Redesigning a minibinder for a winged helix-turn-helix regulator

The target was a winged helix-turn-helix transcriptional regulator from Bacteroidota.

Target sequence: MESFIFDHKVYYNPIEFAFAHIGGTWKMPILICLRDSGKRYGELKLAVPRITDKMLYTQLRELEGMGLLTRTVYQEKPPKVEYALTKKGQRALPVIDQLIQYGQELMSEVDLRILSHSELLKK

Starting binder sequence: NEEEENAEAVVDLLIYYIPLLKVLEEGGELDEAEENLVKSIIKNVEEYKDDFTPEQLEKLKSKYIEQLEKSKNPEVKKRIEKVLKLLQ

A model of the two together, with the target as the first chain:
Amino acid sequence: MESFIFDHKVYYNPIEFAFAHIGGTWKMPILICLRDSGKRYGELKLAVPRITDKMLYTQLRELEGMGLLTRTVYQEKPPKVEYALTKKGQRALPVIDQLIQYGQELMSEVDLRILSHSELLKK
Amino acid sequence: NEEEENAEAVVDLLIYYIPLLKVLEEGGELDEAEENLVKSIIKNVEEYKDDFTPEQLEKLKSKYIEQLEKSKNPEVKKRIEKVLKLLQ
């Protein structure tokens, strides 16, 4: 794999560039939440456990800036703010699905306890 | 029903306002769409607040009181207090 420069940064391979777009704790879970439909900010906040308001907003703005999702303000009465995947964002979903499958394989090899949705919402 | 949906939409607007207040707290700027939406939030709260359930109202008050206690920016505090006054 060849290295390259984009936006004044050196990337050592395509994997690193992909992670610059969808990597970290929060971006992939957010993209998954938008798989089937657009969502309001509050719906995303509930769907991603333990994310703070500042973190969710920051992640959404970064994803929007990279063209992976859109924010639409519908001028209804009252107005509604909705986030939805772009075609570029939708193309990330198969990659994320493979990561989920691999993560599930790794999880089967260790002693862990699966938390219920209600346990997650406590904190 | 339509009244319930409208109340939920205004609740969502007030939840969305919280991270915008945090951007302002840190000295940041909102984009044009965000500024326009902020201008309309107060009008929509006034129009639809009577349709909030007691649970929605208490949740919103609790969130905004928390934000007020954390704020160190006088202009942000004024915005938070305006929302709290509208909620009661």

Every structure and outcome described here is a computer prediction about the interface, and none was measured in a lab.

The first step combined I15F, Y16Q and Y48L and was predicted to be strongly deleterious. In the starting design, which served as the baseline, the binder's Ile15 and Tyr16 lay against target Tyr41 from the first helix. Tyr16 also touched target Val81 and hydrogen bonded to Arg71, while binder Tyr48 rested on target Pro78. The variant could not be placed on the target with confidence, so its contacts are unknown. Losing aromatic rings at 16 and 48 while adding bulk at 15 may have spoiled the fit.

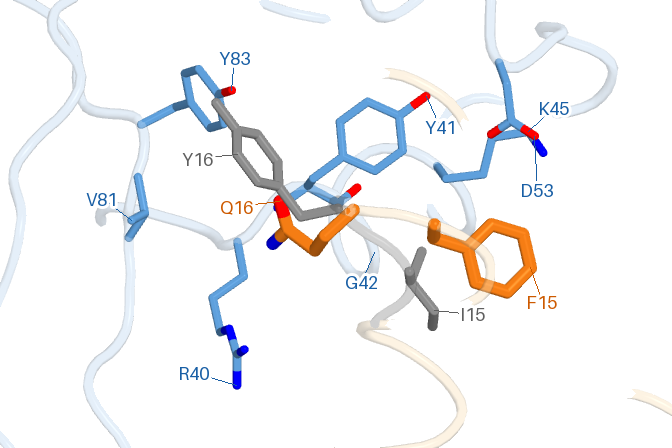
Y16Q and I15F near target Arg40, Tyr41, Val81 and Tyr83, with old side chains in gray, new ones in orange and target residues in blue. Throughout, dashed lines are the polar contacts of just the one model drawn; the description keeps to bonds found in a majority of the models.

L13M, E26L and E34Q came next, and together they were predicted to be highly deleterious. Binder Leu13 had sat against target Pro79, and Glu26 had paired with target Lys54. Glu34, in the binder's second helix, had hydrogen bonded to target Tyr57 and formed salt bridges with Arg61 and Arg71. No reliable complex emerged. Glutamine keeps glutamate's shape but not its charge, and leucine is nonpolar, so lost attraction to this basic surface is a plausible cause.

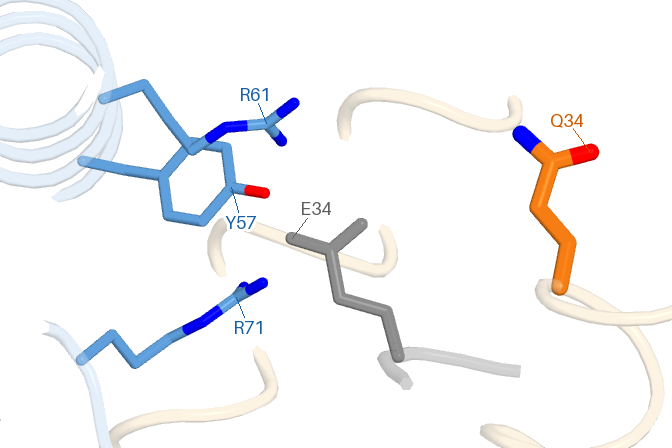
E34Q overlaid on the earlier pose, beside target Tyr57, Arg61 and Arg71.

The prediction for E8D, V10I and E34Y was also strongly deleterious. Binder Glu8 had only grazed target Arg40, and Val10 had leaned on target Pro78. Those mutations were chemically mild, whereas tyrosine at 34 replaced a carboxylate with a large neutral ring. That makes E34Y the natural suspect, although the variant's position on the target was too uncertain to check.

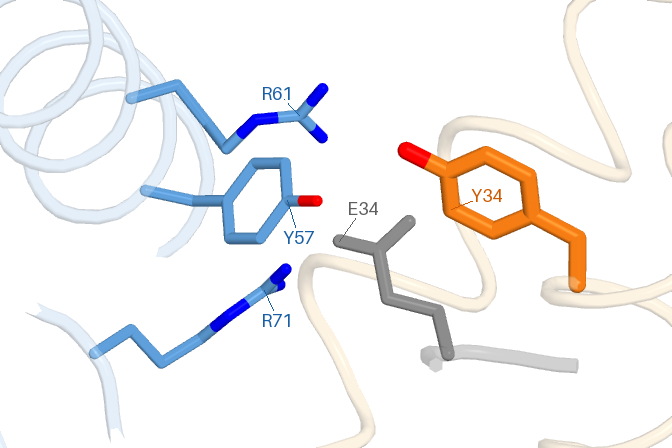
E34Y superimposed on the earlier pose, with target Tyr57, Arg61 and Arg71.

A step with I18K, E26A and E34W was predicted to be severely deleterious. Binder Ile18 had rested against target Asp53, so a lysine there might have found a charge partner. The other mutations, however, removed the acids facing target Lys54, Arg61 and Arg71. With no dependable arrangement of the chains, it could not be seen whether the lysine gained anything.

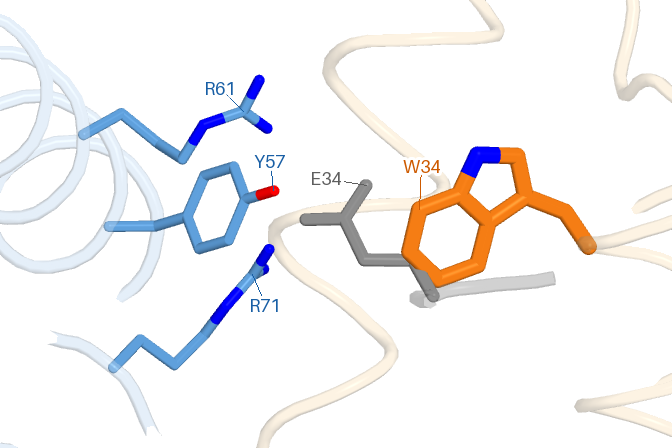
E34W laid onto the earlier pose, next to target Tyr57, Arg61 and Arg71.

P19A, D31V and N44D were predicted to be deleterious as a set. The binder's Pro19 had nestled against target Tyr41 and Tyr57, its loop residue Asp31 had formed a salt bridge with target Arg71, and its Asn44 had touched target Pro78. The new binding mode was uncertain. Proline rings often stack well on aromatic side chains, and alanine offers less surface, but losing the charge at 31 could have mattered just as much.

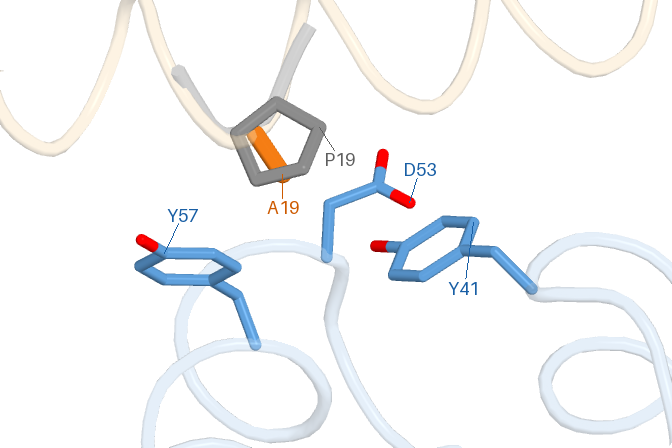
P19A with target Tyr41, Asp53 and Tyr57.

Combining D12T, L13I and P19E was predicted to be strongly deleterious. Binder Asp12 had lain along target Arg40 and made a salt bridge to it, which threonine cannot do. Isoleucine changed the branching of the side chain facing target Pro79, and glutamate brought a negative charge near the target's tyrosines and Asp53. Any of these might explain why the complex was poorly defined.

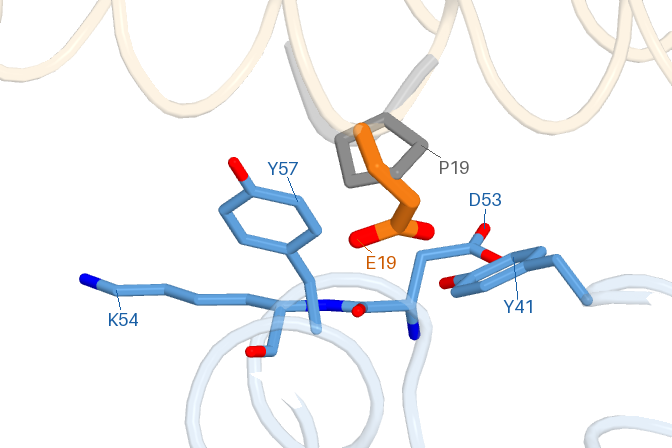
P19E overlaid on the earlier pose, among target Tyr41, Asp53, Lys54 and Tyr57.

The pair P19S and L37M drew a highly deleterious prediction. Binder Leu37 had made hydrophobic contact with target Val73 and Pro79, on a strand and the loop that follows it. Methionine is similarly greasy but more flexible, and serine is a small, polar substitute for the proline that had met the target's tyrosines. Both patches may have loosened, though there was no trustworthy structure to show it.

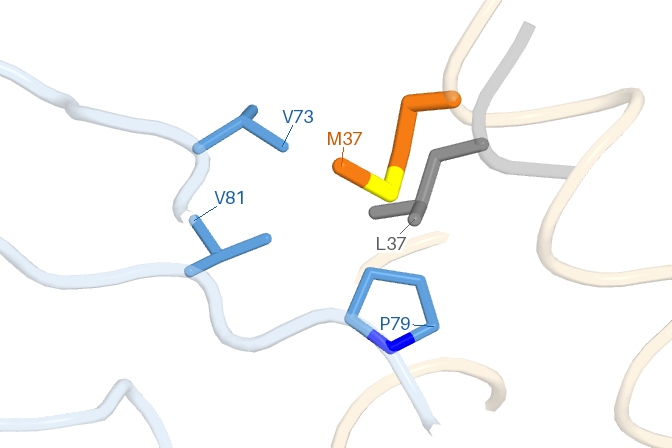
L37M near target Val73, Pro79 and Val81.

I18V with E47R was predicted to be deleterious. Valine trimmed a carbon from the binder side chain that had touched target Asp53, while binder Glu47 had no consistent partner in this baseline. The variant's placement was unclear, and the old contacts do little to explain the result.

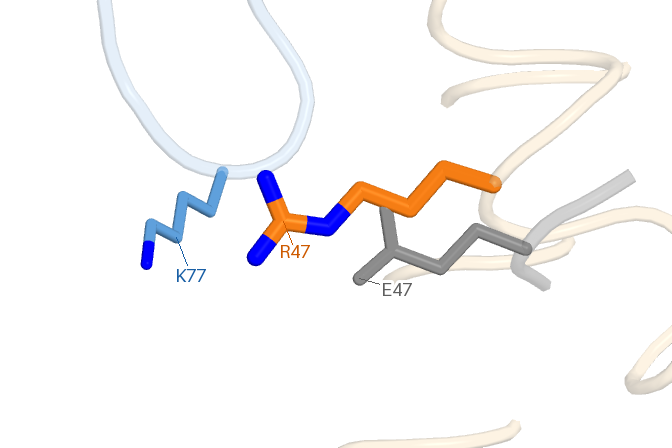
E47R and target Lys77.

K22E and E34P were predicted to be severely deleterious together. Binder Lys22 had only brushed target Asp53 and Lys54. Proline at 34 gave up the carboxylate that had engaged target Tyr57, Arg61 and Arg71, and it could also have distorted the second helix, since it lacks a backbone amide hydrogen. Again the chains found no convincing fit.

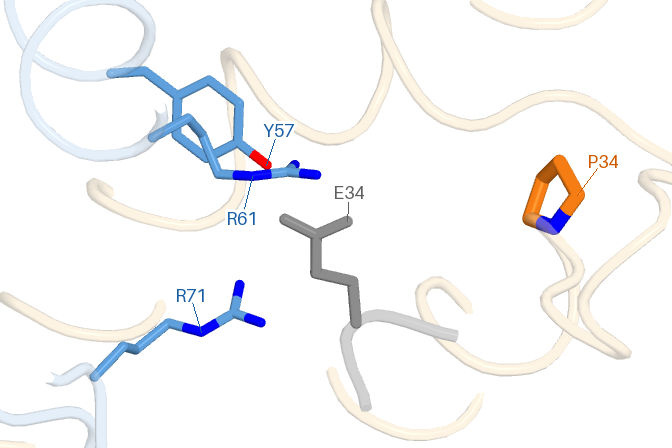
E34P superimposed on the earlier pose, facing target Tyr57, Arg61 and Arg71.

For D12E, P19L and E34R, the predicted effect was strongly deleterious. Glutamate lengthened the acid facing target Arg40, and leucine enlarged the residue against target Tyr41 and Tyr57. Arginine at 34 put a positive charge where target Arg61 and Arg71 had met a negative one. Repulsion is a reasonable guess, but the complex was unresolved, and neutral replacements at 34 had fared badly too.

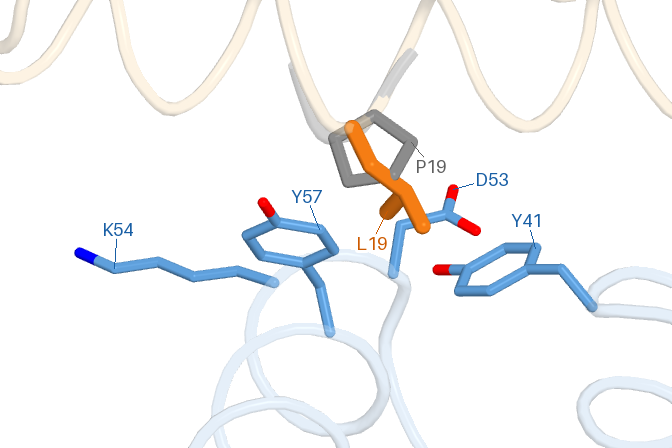
P19L laid onto the earlier pose, with target Tyr41, Asp53, Lys54 and Tyr57.

The next step, N6E, E26D and E47A, was predicted to be deleterious. Binder Asn6 had touched target Pro78, and glutamate put a charge against that nonpolar ring. Aspartate at 26 kept the negative charge but may have been too short to reach target Lys54, while position 47 had no lasting contact to lose. The variant did not dock reliably, so these remain inferences.

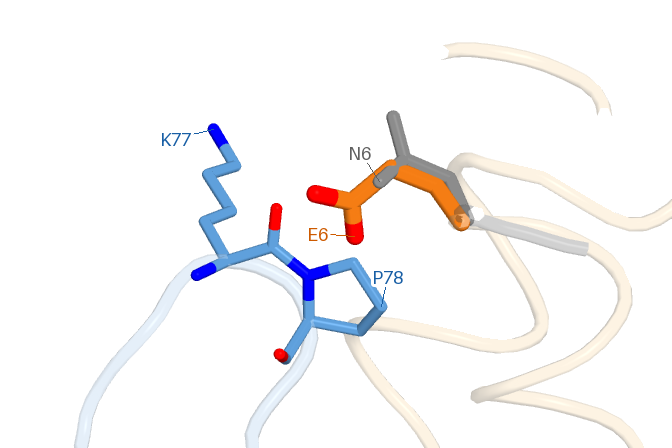
N6E overlaid on the earlier pose, near target Lys77 and Pro78.

Y16K and L37I were predicted to be highly deleterious, and the starting design remained the baseline. Lysine removed the ring that had lain against target Tyr41 and Val81, and brought a positive charge near target Arg71. Isoleucine reshaped the side chain on target Val73 and Pro79. No well-defined complex was available to separate their effects.

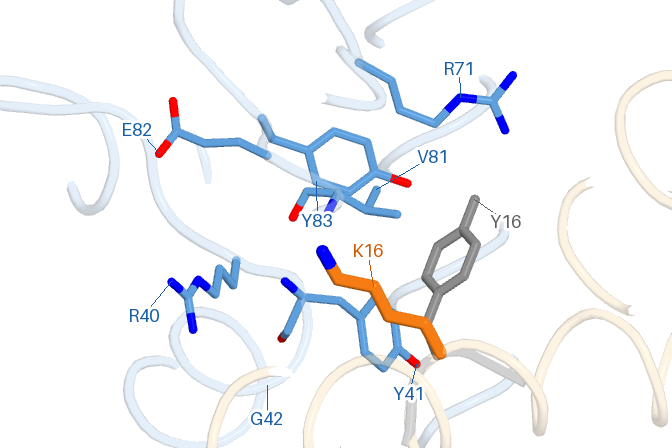
Y16K superimposed on the earlier pose, with target Tyr41, Arg71, Val81 and Tyr83.

N6Y, N36K and K63E were predicted to be beneficial, and this variant became the baseline. Binder Tyr6 touched target Pro78 as the asparagine had, but an aromatic face may suit the proline ring better. Position 36 had no regular contact before or after. In the third helix, Lys63 had been close to the like-charged target Lys45. Glutamate ended that pairing, although it sat near the negative target Asp53 instead. Binder Pro19 also gained contact with Asp53. The credit cannot be assigned to any one mutation.

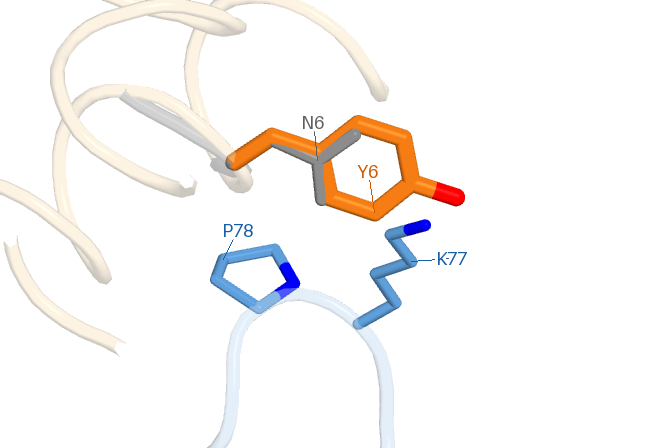
N6Y beside target Lys77 and Pro78.

On this new baseline, L13F and L37I were predicted to be strongly deleterious. Binder Leu13 had touched target Pro79, and Leu37 had covered target Val73, Pro79 and Val81. Both replacements were hydrophobic, yet the variant had no reliable placement. This suggests that shape matters around Pro79, where phenylalanine may be too bulky or isoleucine branched in the wrong place.

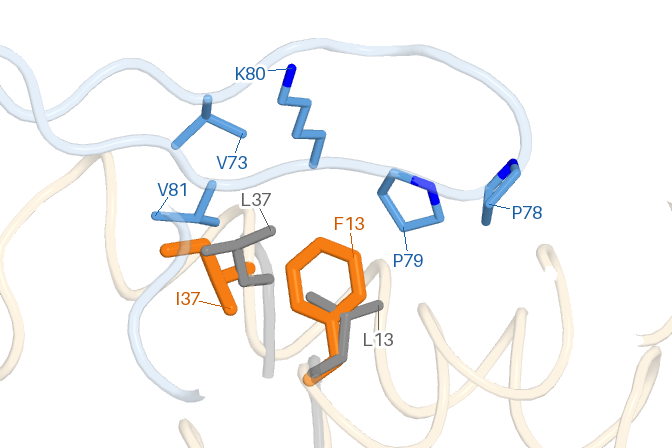
L37I and L13F around target Val73, Pro78, Pro79, Lys80 and Val81.

E47K and V76I earned a beneficial prediction and were carried forward. Binder Glu47 had by now formed a salt bridge with target Lys77, and the new lysine had no stable partner. Position 76, in the fourth helix, made no sustained contact with either side chain. Elsewhere, binder Tyr16 gained contact with target Tyr57 and lost its hydrogen bond to Arg71. These contacts do not readily explain the gain, which may have come from within the binder.

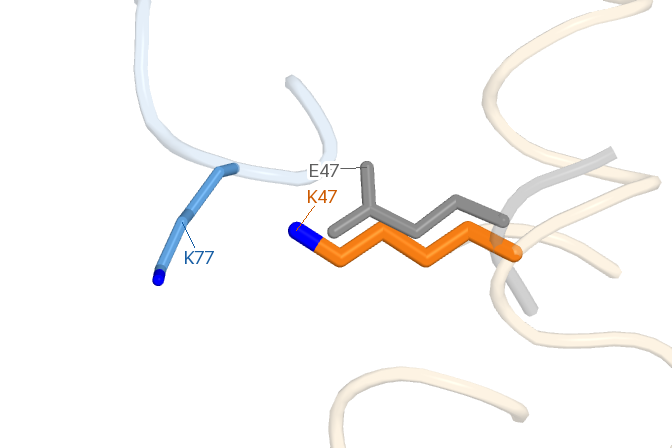
E47K and target Lys77.

Y6N, a return to the starting residue, was paired with P19L and predicted to be severely deleterious. Binder Asn6 still touched target Pro78, and Leu19 met target Tyr41, Asp53 and Tyr57, just as the proline had. Their neighbors shifted, though. Binder Tyr16 left target Tyr57, Ile18 left target Asp53, and Asp12 traded a hydrogen bond to the backbone of target Gly42 for a salt bridge with Arg40. New contacts from binder Lys22 to target Asp53 and from Glu34 to target Arg71 did not compensate. Leucine may have changed how the first helix sat, although the loss of Tyr6 could also have contributed.

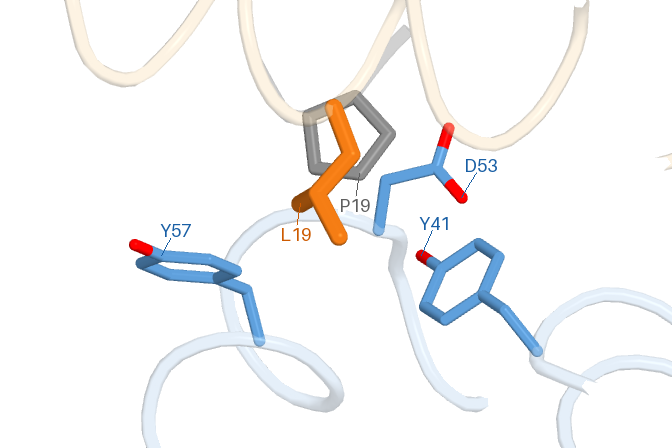
P19L with target Tyr41, Asp53 and Tyr57.

The step with Y16H and N44E was predicted to be highly deleterious. Binder His16 kept contact with target Tyr41 and Val81, but lost Tyr57 and instead touched and hydrogen bonded to Tyr83. Binder Glu44 reached target Pro79 as well as Pro78. Meanwhile, binder Leu37 came away from target Val73 and Pro79, and Ala9 from target Lys80. The new contacts of these polar side chains seem to have been a poor exchange for hydrophobic packing.

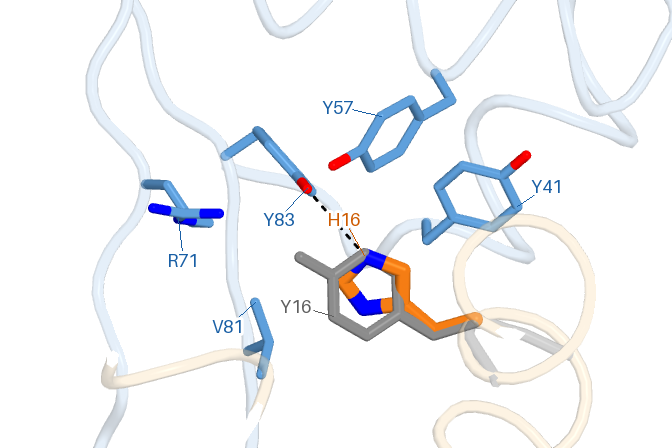
Y16H among target Tyr41, Tyr57, Arg71, Val81 and Tyr83.

E8V and L24K were predicted to be beneficial, and both joined the baseline. Binder Val8 only skimmed target Arg40, as the glutamate had, and position 24 had no persistent contact either way. The only other difference was that binder Ala9 no longer touched target Lys80. The contacts offer no clear reason for the improvement.

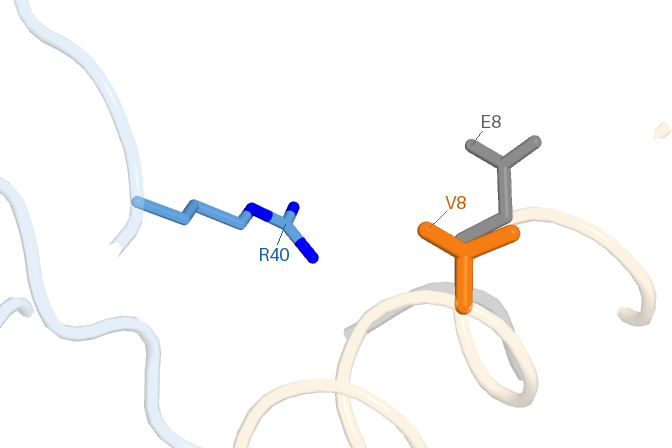
E8V next to target Arg40.

D12E and P19V gave a strongly deleterious prediction and were not kept. Binder Glu12 stayed against target Arg40 and formed a salt bridge with it, but lacked the aspartate's hydrogen bond to the backbone of target Gly42. Val19 kept the proline's partners, while binder Ile15 lost target Tyr41, Tyr16 lost target Val81, and Ile18 lost target Asp53. Binder Tyr16, Lys22 and Glu34 gained contacts with target Tyr83, Asp53 and Arg71, respectively. The resemblance to the Y6N and P19L variant suggests that proline helps seat this helix, though it was never changed alone.

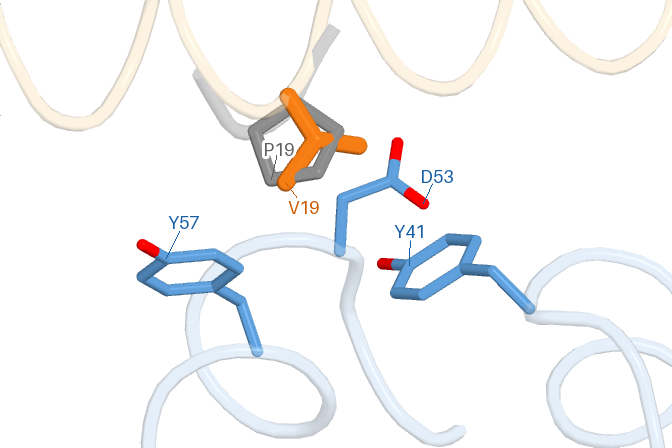
P19V with target Tyr41, Asp53 and Tyr57.

The best design overall carried N6Y, E8V, L24K, N36K, E47K, K63E and V76I. It was predicted to be a large improvement on the start, with a confidently modelled interface. In that model, binder Glu63 formed a salt bridge with target Lys45 while remaining near Asp53, and binder Tyr16 again hydrogen bonded to target Arg71.

Final binder sequence: NEEEEYAVAVVDLLIYYIPLLKVKEEGGELDEAEEKLVKSIIKNVEKYKDDFTPEQLEKLKSEYIEQLEKSKNPEIKKRIEKVLKLLQ

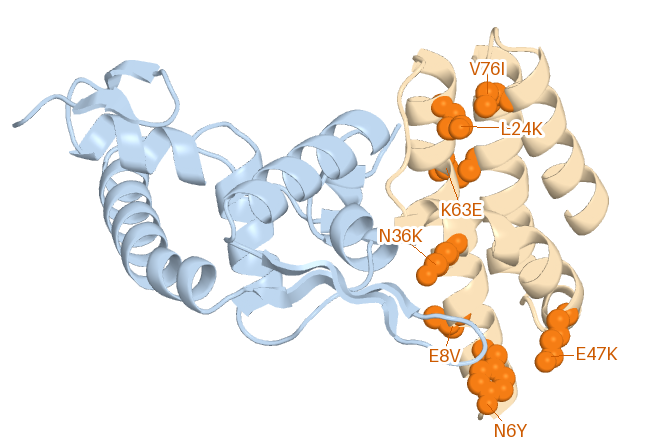
The whole final complex, with the target in pale blue, the binder in pale orange and side chains that differ from the start as orange spheres.

For this target, the predictions favor a close nonpolar fit against Tyr41 and Tyr57, supplied by the binder's Ile15, Tyr16, Pro19, Leu20 and Val23, with Ile18 alongside on target Asp53. They also favor covering the target's strand and loop region, with binder leucines at 13 and 37 around Val73, Pro79 and Val81, and with Tyr6, Val10, Asn44 and Tyr48 around Pro78. The target's basic residues appear to want acidic partners: Asp12 by Arg40 and the Gly42 backbone, Glu26 by Lys54, Asp31 and Glu34 by Arg61 and Arg71, and Glu63 by Lys45.

The predictions argue against replacing binder Pro19 or Glu34, swapping Tyr16 for a polar or charged residue, reshaping either of those leucines, or altering the acids at 12 and 26. Every variant that did so was predicted to be deleterious, though mutations always came in groups and no position was tested alone. The favored steps left those residues intact and changed the edges of the interface or positions away from it.